Reviewing an antibody Fv designed against a DUF4087 protein

The target is a DUF4087 domain-containing protein from Gammaproteobacteria, and the sequence used may be a single domain of it. The binder is an antibody Fv.

Target sequence: MKYFVILVSCIIIFSLWPSWSDGPYEVYWIDGEKSLGYSLGEGAYIRRIESPRKMEANEKYISMYACPDDSCGFYYIDKTKDHQFAEASEFVFGPYTKAKFMELQQTMLLPKLDTE

Starting design: VH: QVQLQQSDAELVKPGASVKISCKASGYIFTNYYIHWVKQKPEQGLEWIGYINPSSGTAKYNEKFKGKATLTADKSSSTAYMQLNSLTSEDSAVYFCKMEHDFYWGQGTTLTVSS VL: DIVMTQSQKFMSTSLGNRVSVTCKASQNVGNHVAWFQQKPGQSPKTLIYSASKRFSGVPDRFTGSGSGTDFTLTINNVQSEDLAEYFCQQVYSRPLTFGGGTKLEIK

Modelled complex:
Amino acid sequence: MKYFVILVSCIIIFSLWPSWSDGPYEVYWIDGEKSLGYSLGEGAYIRRIESPRKMEANEKYISMYACPDDSCGFYYIDKTKDHQFAEASEFVFGPYTKAKFMELQQTMLLPKLDTE
Amino acid sequence: QVQLQQSDAELVKPGASVKISCKASGYIFTNYYIHWVKQKPEQGLEWIGYINPSSGTAKYNEKFKGKATLTADKSSSTAYMQLNSLTSEDSAVYFCKMEHDFYWGQGTTLTVSS
Amino acid sequence: DIVMTQSQKFMSTSLGNRVSVTCKASQNVGNHVAWFQQKPGQSPKTLIYSASKRFSGVPDRFTGSGSGTDFTLTINNVQSEDLAEYFCQQVYSRPLTFGGGTKLEIK
């Protein structure tokens, strides 16, 4: 199915699709801001984190700097616990301070974010 | 099957308050924001605001700050909009809607009559 | 606040025709525009999102186009069930503002 869709849609404009993606996770625009969502296909998403600024992923986790409600912090998602019927509190963690997040990065092997 | 069921029509006097409910079913209530929209026949549609039912955080159109208060009850999968200090300008049909899938409630007609 | 202007309040057409409903934003909103259909006595429903993408289950005779400030909903091969009011909405910046609506009548 996935490869068939790619072959059928030889449309270059799809290369301009989401500015960031990792499997079902995509950054999309909704209601005046960007959000990270879990894609259900056909333009439908389950919102996971609002106002993402920086994101990195590995096979198990997504590391993120985000500013929901104009309050910034560091987050991670445990992708192994997420699915379309999951409650966000089960796999979305944060906000953390930079210092705490860097500690978690090392102890849990979270994807490294470029922080300045 | 996704459904947003709104409370019945209201007839109220000026100065009163009203609380309109929007009960969600057929999906995980906390996964989607609930928006509220006002419709007057001659004036079209106005966005009131939304609520994140997971956190309880709401955002409002500045026009409706002080007029509308949005809340959500996770245990009953119900969103609420309270309208205060009612005047005839508040007479309208009010909709709740779920973000994305664009499911809309059936609407609640509010009539403010002296 | 971003003003969304639908300059035609009423349009009348015949079955099978093509009609275009226009919407102008008071500032650049990119492609962050949705189109809604509201049939008499019903709640609105989404036709188009992201200016040009059809929502699930929407017939392909409905197409959206435009970006920036000028947007168009085109209805090809108009059917009797297309008797409705059509609204644009910008979702670029809060408050999320609607156009004034265009009522389509079908003879």

The site includes strand residues Y28 to I30, E33, L40, A44 to R48 and E50, with loops carrying D31, G32, E42, G43, D69, D70 and F85 to E87. Binder residues take the prefix H: (heavy chain) or L: (light chain), and target residues take none. Numbering is sequential along each chain, not by an antibody scheme. Each trial is compared with the best design so far, the parent. All structures and outcomes here are computed, not measured, and real binding may differ.

Trial 1 mutates E to H at position H:99 and Y to L at position L:92. H:E99 packs on I30 and forms a salt bridge with R47, though it lies near the like charge of D31, while L:Y92 rests on W29. The variant ranks far worse, and the model cannot place it reliably. Losing the charge pair or the aromatic contact could be responsible.

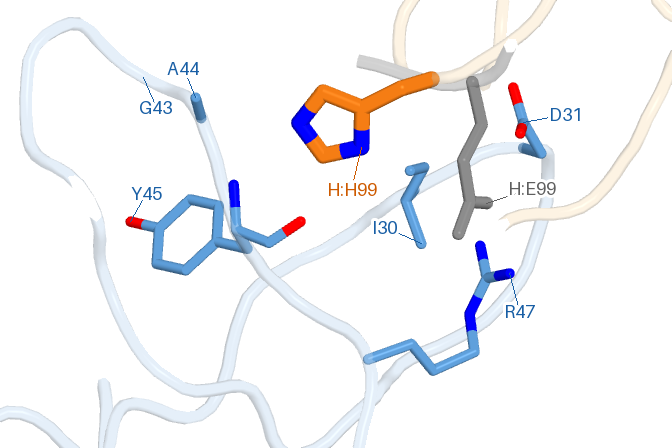
E to H at position H:99 near I30, D31 and R47, with the old side chain in gray, the new one in orange and target residues in blue. In every panel, a dashed line is a polar contact in that particular model; only those that persist from model to model count as bonds in the text.

Trial 2 mutates H to Q at position H:100, which packs on Y45, and Y to F at position L:92, beside W29. Predicted binding is improved, and both mutations enter the parent. H:Q100 packs on I30 and hydrogen bonds to the Y45 backbone. L:F92 stays on W29 and adds backbone hydrogen bonds with W29 and G32. Elsewhere, H:F102 meets A44 and L:K53 meets E42. The loops seem to seat more closely, though neither mutation can be credited alone.

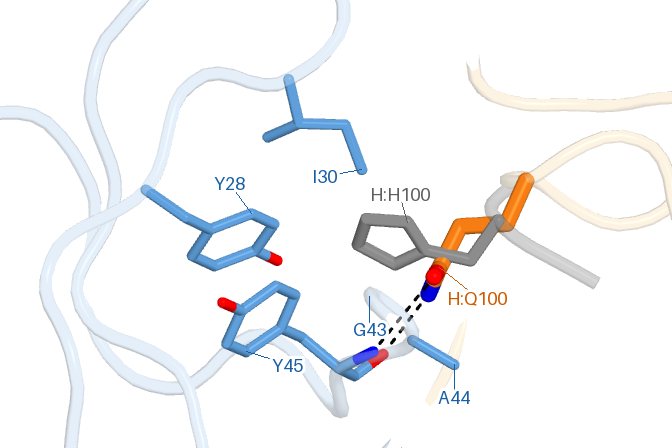
H to Q at position H:100, with I30, A44 and Y45.

Trial 3 mutates Q back to H at position H:100, at I30 and the Y45 backbone, and F to D at position H:102, which lies against A44. The variant ranks worse. The histidine keeps the backbone bond but packs on A44 and Y45 without I30, and the aspartate finds no lasting partner. Giving up nonpolar contact at either position may explain the decline.

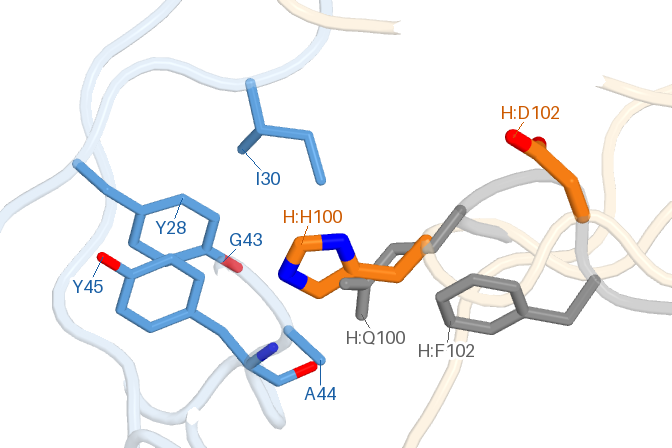
Q to H at position H:100 and F to D at position H:102, with I30, A44 and Y45.

Trial 4 mutates N to D at position H:31 and F to W at position L:92. H:N31 packs on I46 and bonds to the A86 backbone, and L:F92 lies against W29. Predicted binding is essentially unchanged, so the parent stays. H:D31 trades the A86 bond for a salt bridge with R48, and L:W92 keeps the phenylalanine's contacts. An exposed salt bridge competes with water, which may be why no gain shows.

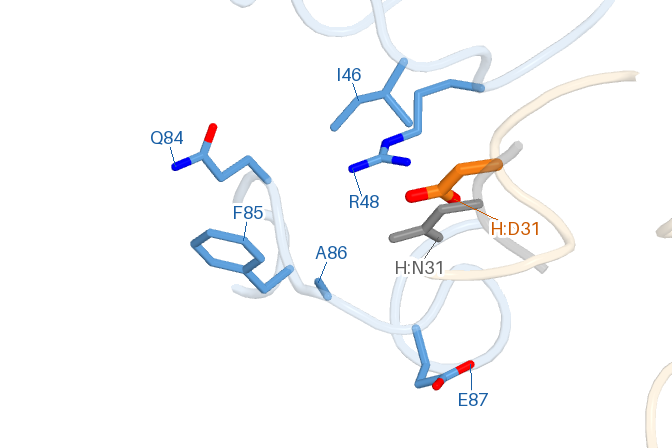
N to D at position H:31, with I46, R48 and A86.

Trial 5 mutates Y to H at position H:33 and L to V at position L:96. The tyrosine packs on R47 and E50 and hydrogen bonds to E50, while the leucine touches D31. The predicted effect is negative. H:H33 bonds to both R47 and E50 but no longer packs on E50. L:V96 still reaches D31, yet the backbone bonds from L:V91 to D31 and L:F92 to G32 disappear. The smaller side chains may support this region less well.

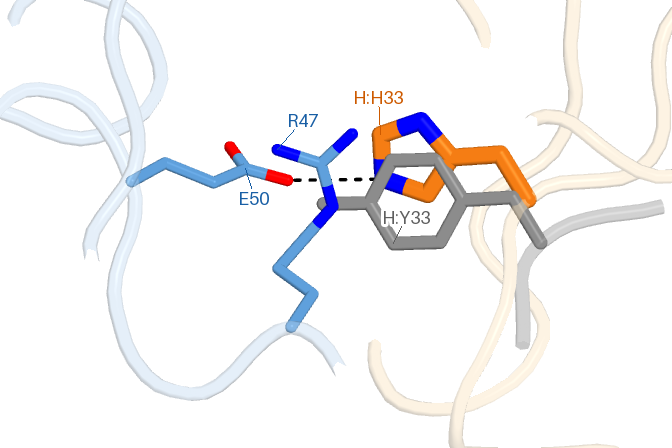
Y to H at position H:33, with R47 and E50.

Trial 6 mutates I to K at position H:28, against F85, and E to G at position H:99, the partner of I30 and R47. Predicted binding is reduced. H:K28 gains a salt bridge with E87 in place of its F85 packing, while H:G99 only grazes I30 and D31. The same light-chain backbone bonds are lost again. Relieving the repulsion near D31 apparently does not make up for these losses.

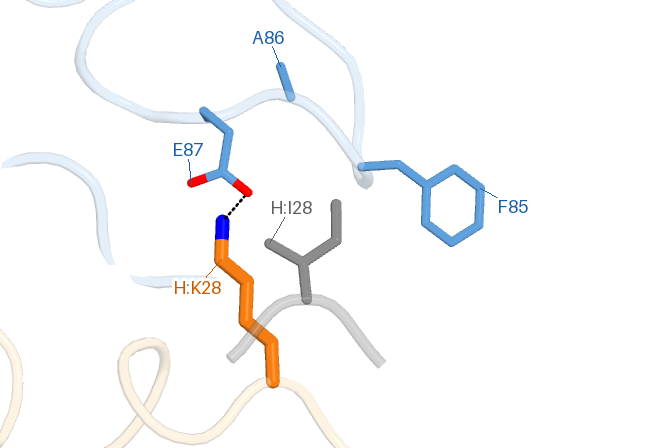
I to K at position H:28, with F85, A86 and E87.

Trial 7 mutates H to T at position H:35, which packs on and hydrogen bonds to D31, and F to Q at position L:92, at W29 and G32. This pair ranks worse. Both new residues are left with only marginal contact. Threonine is probably too short to reach D31, and glutamine offers no ring to lay against W29.

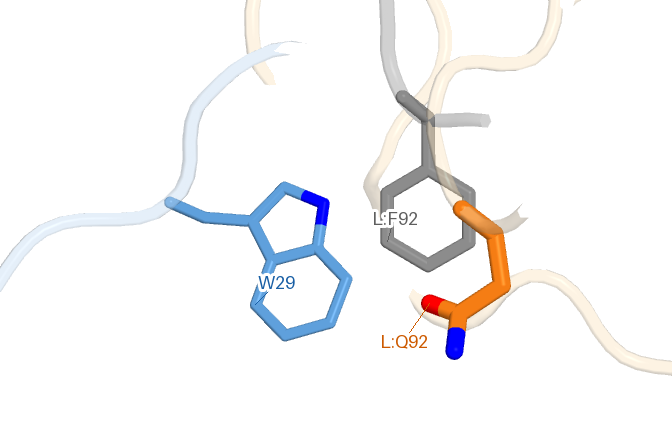
F to Q at position L:92, beside W29.

Trial 8 mutates Y to N at position H:32, which only brushes L40, Y45 and I46, and L to I at position L:96, against D31. The predicted effect is strongly negative, with no dependable model of the complex. The old contacts do not explain so large a drop. The tyrosine may support its own loop, or isoleucine's branching may fit poorly beside D31.

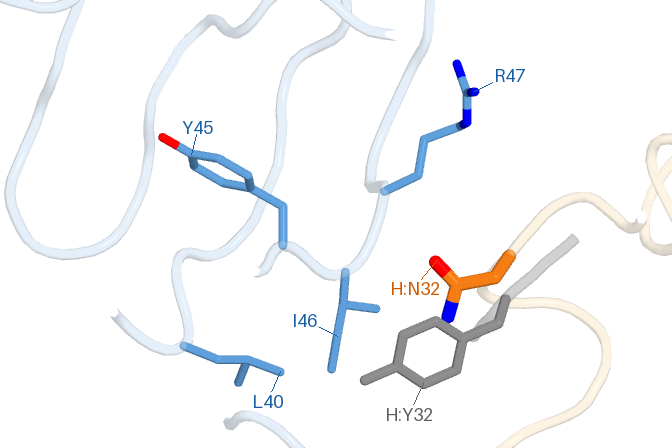
Y to N at position H:32, with L40, Y45 and I46.

Trial 9 mutates Y to V at position H:50, lightly touching D31 and E33, and H to K at position L:32, which packs on W29. Predicted binding is reduced. H:V50 has no consistent contact. L:K32 still lies on W29, but L:F92 no longer packs there, suggesting that the lysine disturbs the arrangement around the tryptophan.

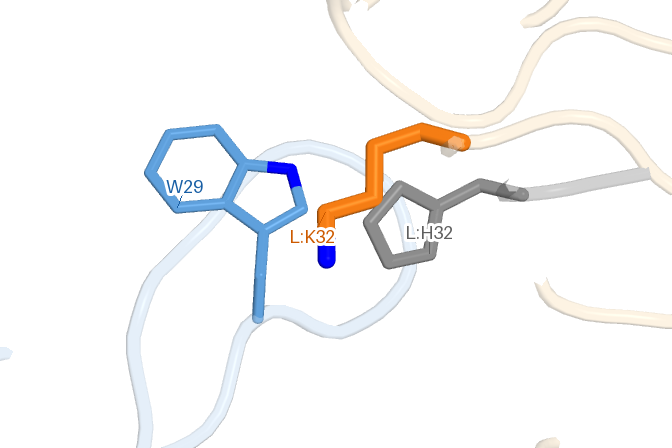
H to K at position L:32, beside W29.

Trial 10 mutates T to V at position H:57, K to N at position H:59 and Q to V at position H:100. H:T57 packs on D69, H:K59 has no stable partner in this parent, and H:Q100 engages I30 and the Y45 backbone. The variant ranks far worse, and its placement is uncertain. Valine cannot supply a side-chain hydrogen bond to Y45, which is one possible cause.

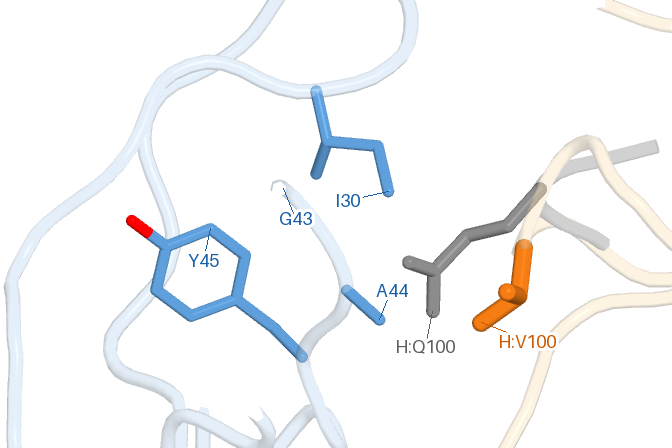
Q to V at position H:100, with I30, A44 and Y45.

Trial 11 mutates T to V at position H:57, against D69, and V to G at position L:91, whose backbone bonds to that of D31. The predicted effect is positive, and this variant becomes the parent. Both positions keep their contacts, while H:N52 and H:S55 gain hydrogen bonds to D69 and H:Y32 packs on I46. Glycine may ease the backbone fit, or valine may leave D69 free for neighboring donors. H:V57 alone is therefore unlikely to explain trial 10.

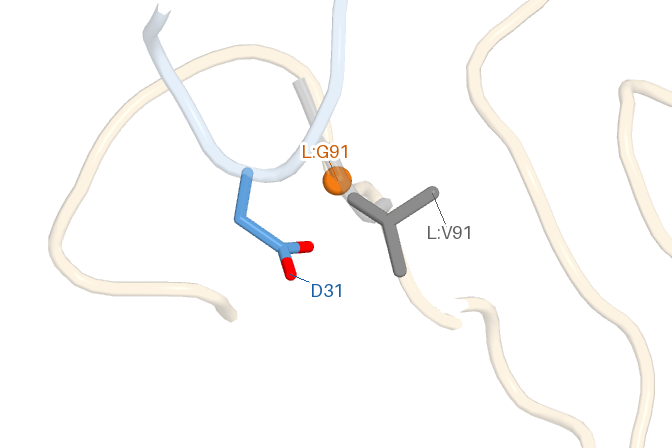
V to G at position L:91, beside D31.

Trial 12 mutates S to N at position H:54, A to G at position H:58 and K to I at position L:53. Neither heavy-chain residue holds a contact, and L:K53 now only skims E42. The variant ranks better, and all three mutations carry forward. L:I53 packs on E42, presumably along the nonpolar part of its side chain. The other two remain out of contact, though they could help by shaping their loop.

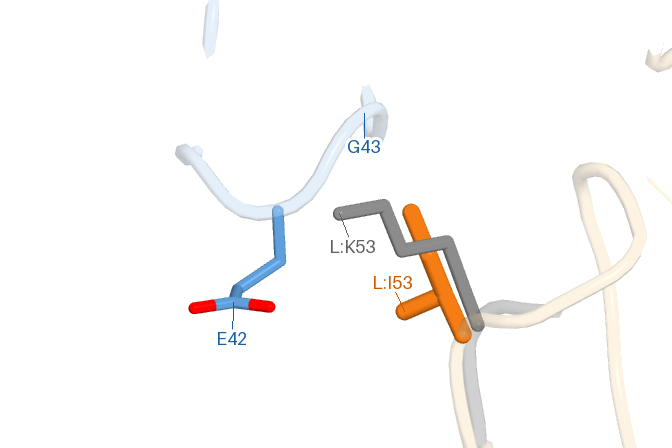
K to I at position L:53, with E42 and G43.

Trial 13 mutates I to V at position H:28, now packed on F85, A86 and E87, and S to T at position L:52, which has no regular partner. Predicted binding is about unchanged, and the parent is kept. H:V28 retains F85 and E87, while L:T52 stays clear of the target. The lost A86 contact seems dispensable.

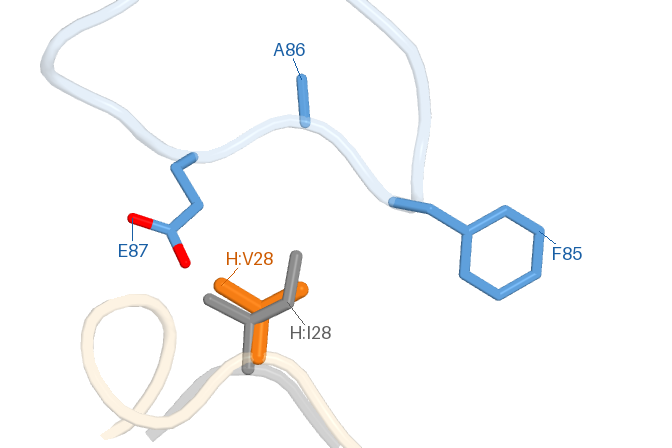
I to V at position H:28, with F85, A86 and E87.

Trial 14 mutates F to P at position L:92, which packs on W29 and makes backbone bonds with W29 and G32, and L to I at position L:96, against D31. Predicted binding is greatly reduced, and no trustworthy complex emerges. Proline lacks both an aromatic ring and a backbone NH, so it is a plausible cause. However, L:I96 also appears in trial 8 and remains suspect.

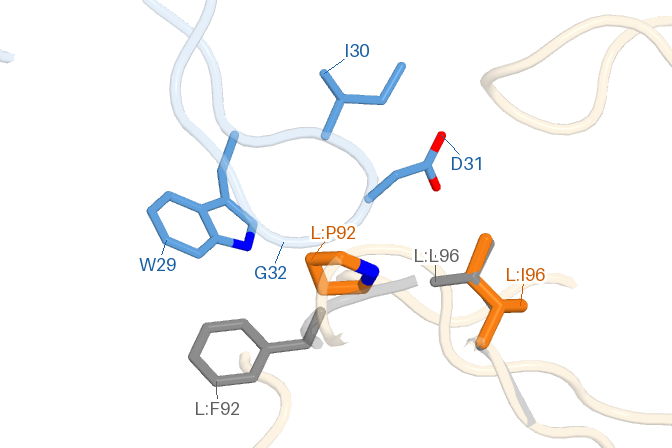
F to P at position L:92 and L to I at position L:96, laid onto the parent's pose near W29, D31 and G32.

Trial 15 mutates S to K at position L:50, at the fringe of G43, and L to F at position L:96, against D31. The variant ranks far worse. L:K50 packs on G43 and bonds to its backbone, and L:F96 spreads over D31 and G32. Meanwhile, the backbone bonds from L:G91 to D31 and H:N31 to R47 vanish, as does H:E99's packing on I30. The added bulk may displace the binder despite making new contacts.

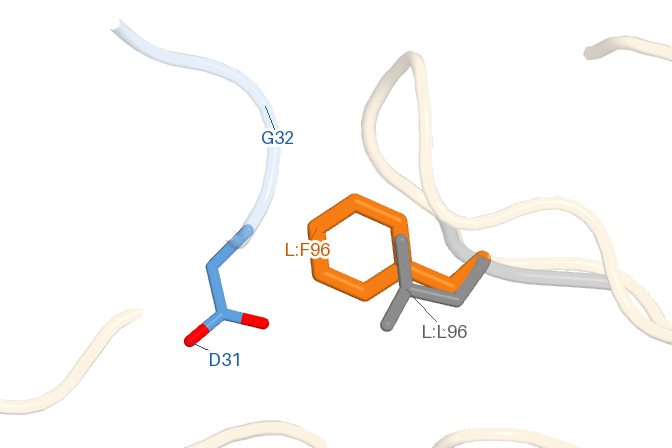
L to F at position L:96, with D31 and G32.

Trial 16 mutates Y to R at position H:33, I to R at position L:53 and F to W at position L:92. The old residues pack on R47 and E50, on E42, and on W29, respectively. The predicted effect is strongly negative. H:R33 forms salt bridges with E33 and E50 but sits against the positive R47. L:R53 packs on E42 and bonds to its backbone, and L:W92 preserves the earlier contacts. Since L:W92 was tolerated in trial 4, the arginines are likelier causes, particularly through repulsion with R47.

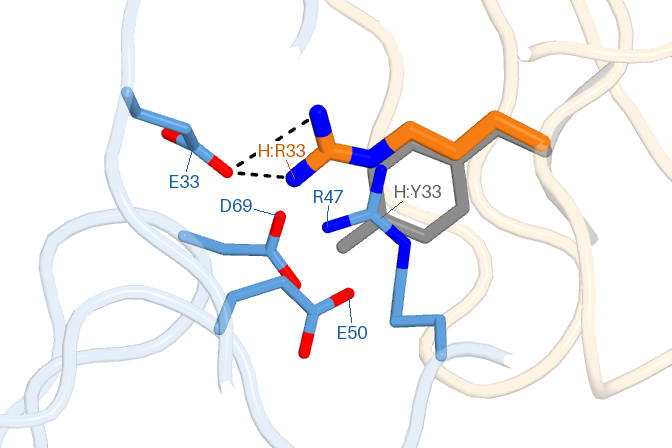
Y to R at position H:33, with E33, R47 and E50.

Trial 17 mutates V to T at position H:57, F to M at position H:102 and F to Y at position L:92, which touch D69, A44 and W29, respectively. Predicted binding is reduced. H:T57 gains a hydrogen bond to D69 while H:N52 loses its own, hinting at competition. H:M102 lets go of A44, and the backbone bond from H:N31 to R47 disappears. L:Y92 keeps the phenylalanine's contacts, so the heavy-chain mutations offer the more visible explanation.

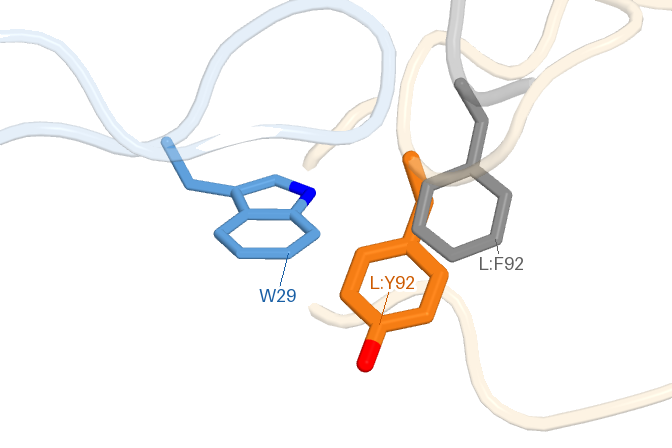
F to Y at position L:92, beside W29.

The best design is the one from trial 12, which ranks far better than the start and has a confidently predicted interface. It carries H:N54, H:V57, H:G58, H:Q100, L:I53, L:G91 and L:F92.

Final design: VH: QVQLQQSDAELVKPGASVKISCKASGYIFTNYYIHWVKQKPEQGLEWIGYINPNSGVGKYNEKFKGKATLTADKSSSTAYMQLNSLTSEDSAVYFCKMEQDFYWGQGTTLTVSS VL: DIVMTQSQKFMSTSLGNRVSVTCKASQNVGNHVAWFQQKPGQSPKTLIYSASIRFSGVPDRFTGSGSGTDFTLTINNVQSEDLAEYFCQQGFSRPLTFGGGTKLEIK

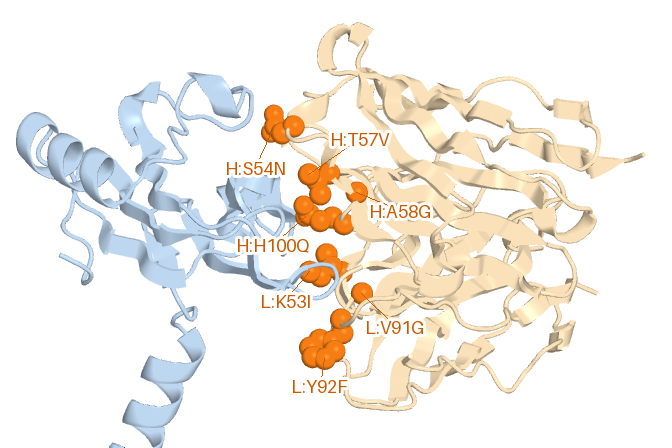
The whole final complex, with the target in pale blue, the binder in pale orange and side chains that differ from the start as orange spheres.

Because mutations came in groups, the preferences at individual positions are inferences. The predictions favor a close fit around W29 to E33: an aromatic ring at L:92 and histidine at L:32 against W29, glycine at L:91 with its backbone bond to D31, and H:H35 and L:L96 beside D31. L:R94, never varied, adds a salt bridge with E33. Along A44 to E50, they favor phenylalanine at H:102, glutamine at H:100 spanning I30 and the Y45 backbone, glutamate at H:99 paired with R47, and tyrosine at H:33 over R47 and E50. At the edges, nonpolar side chains suit H:28, H:57 and L:53, with H:N52 and H:S55 supplying hydrogen bonds to D69.

The predictions argue against positive charge beside R47, proline or glutamine at L:92, shortening H:35 or H:99, and replacing L:L96 with valine, isoleucine or phenylalanine. Although the site is acidic, no variant adding lysine or arginine ranks better, and preserving the packing and backbone hydrogen bonds appears more useful than adding salt bridges.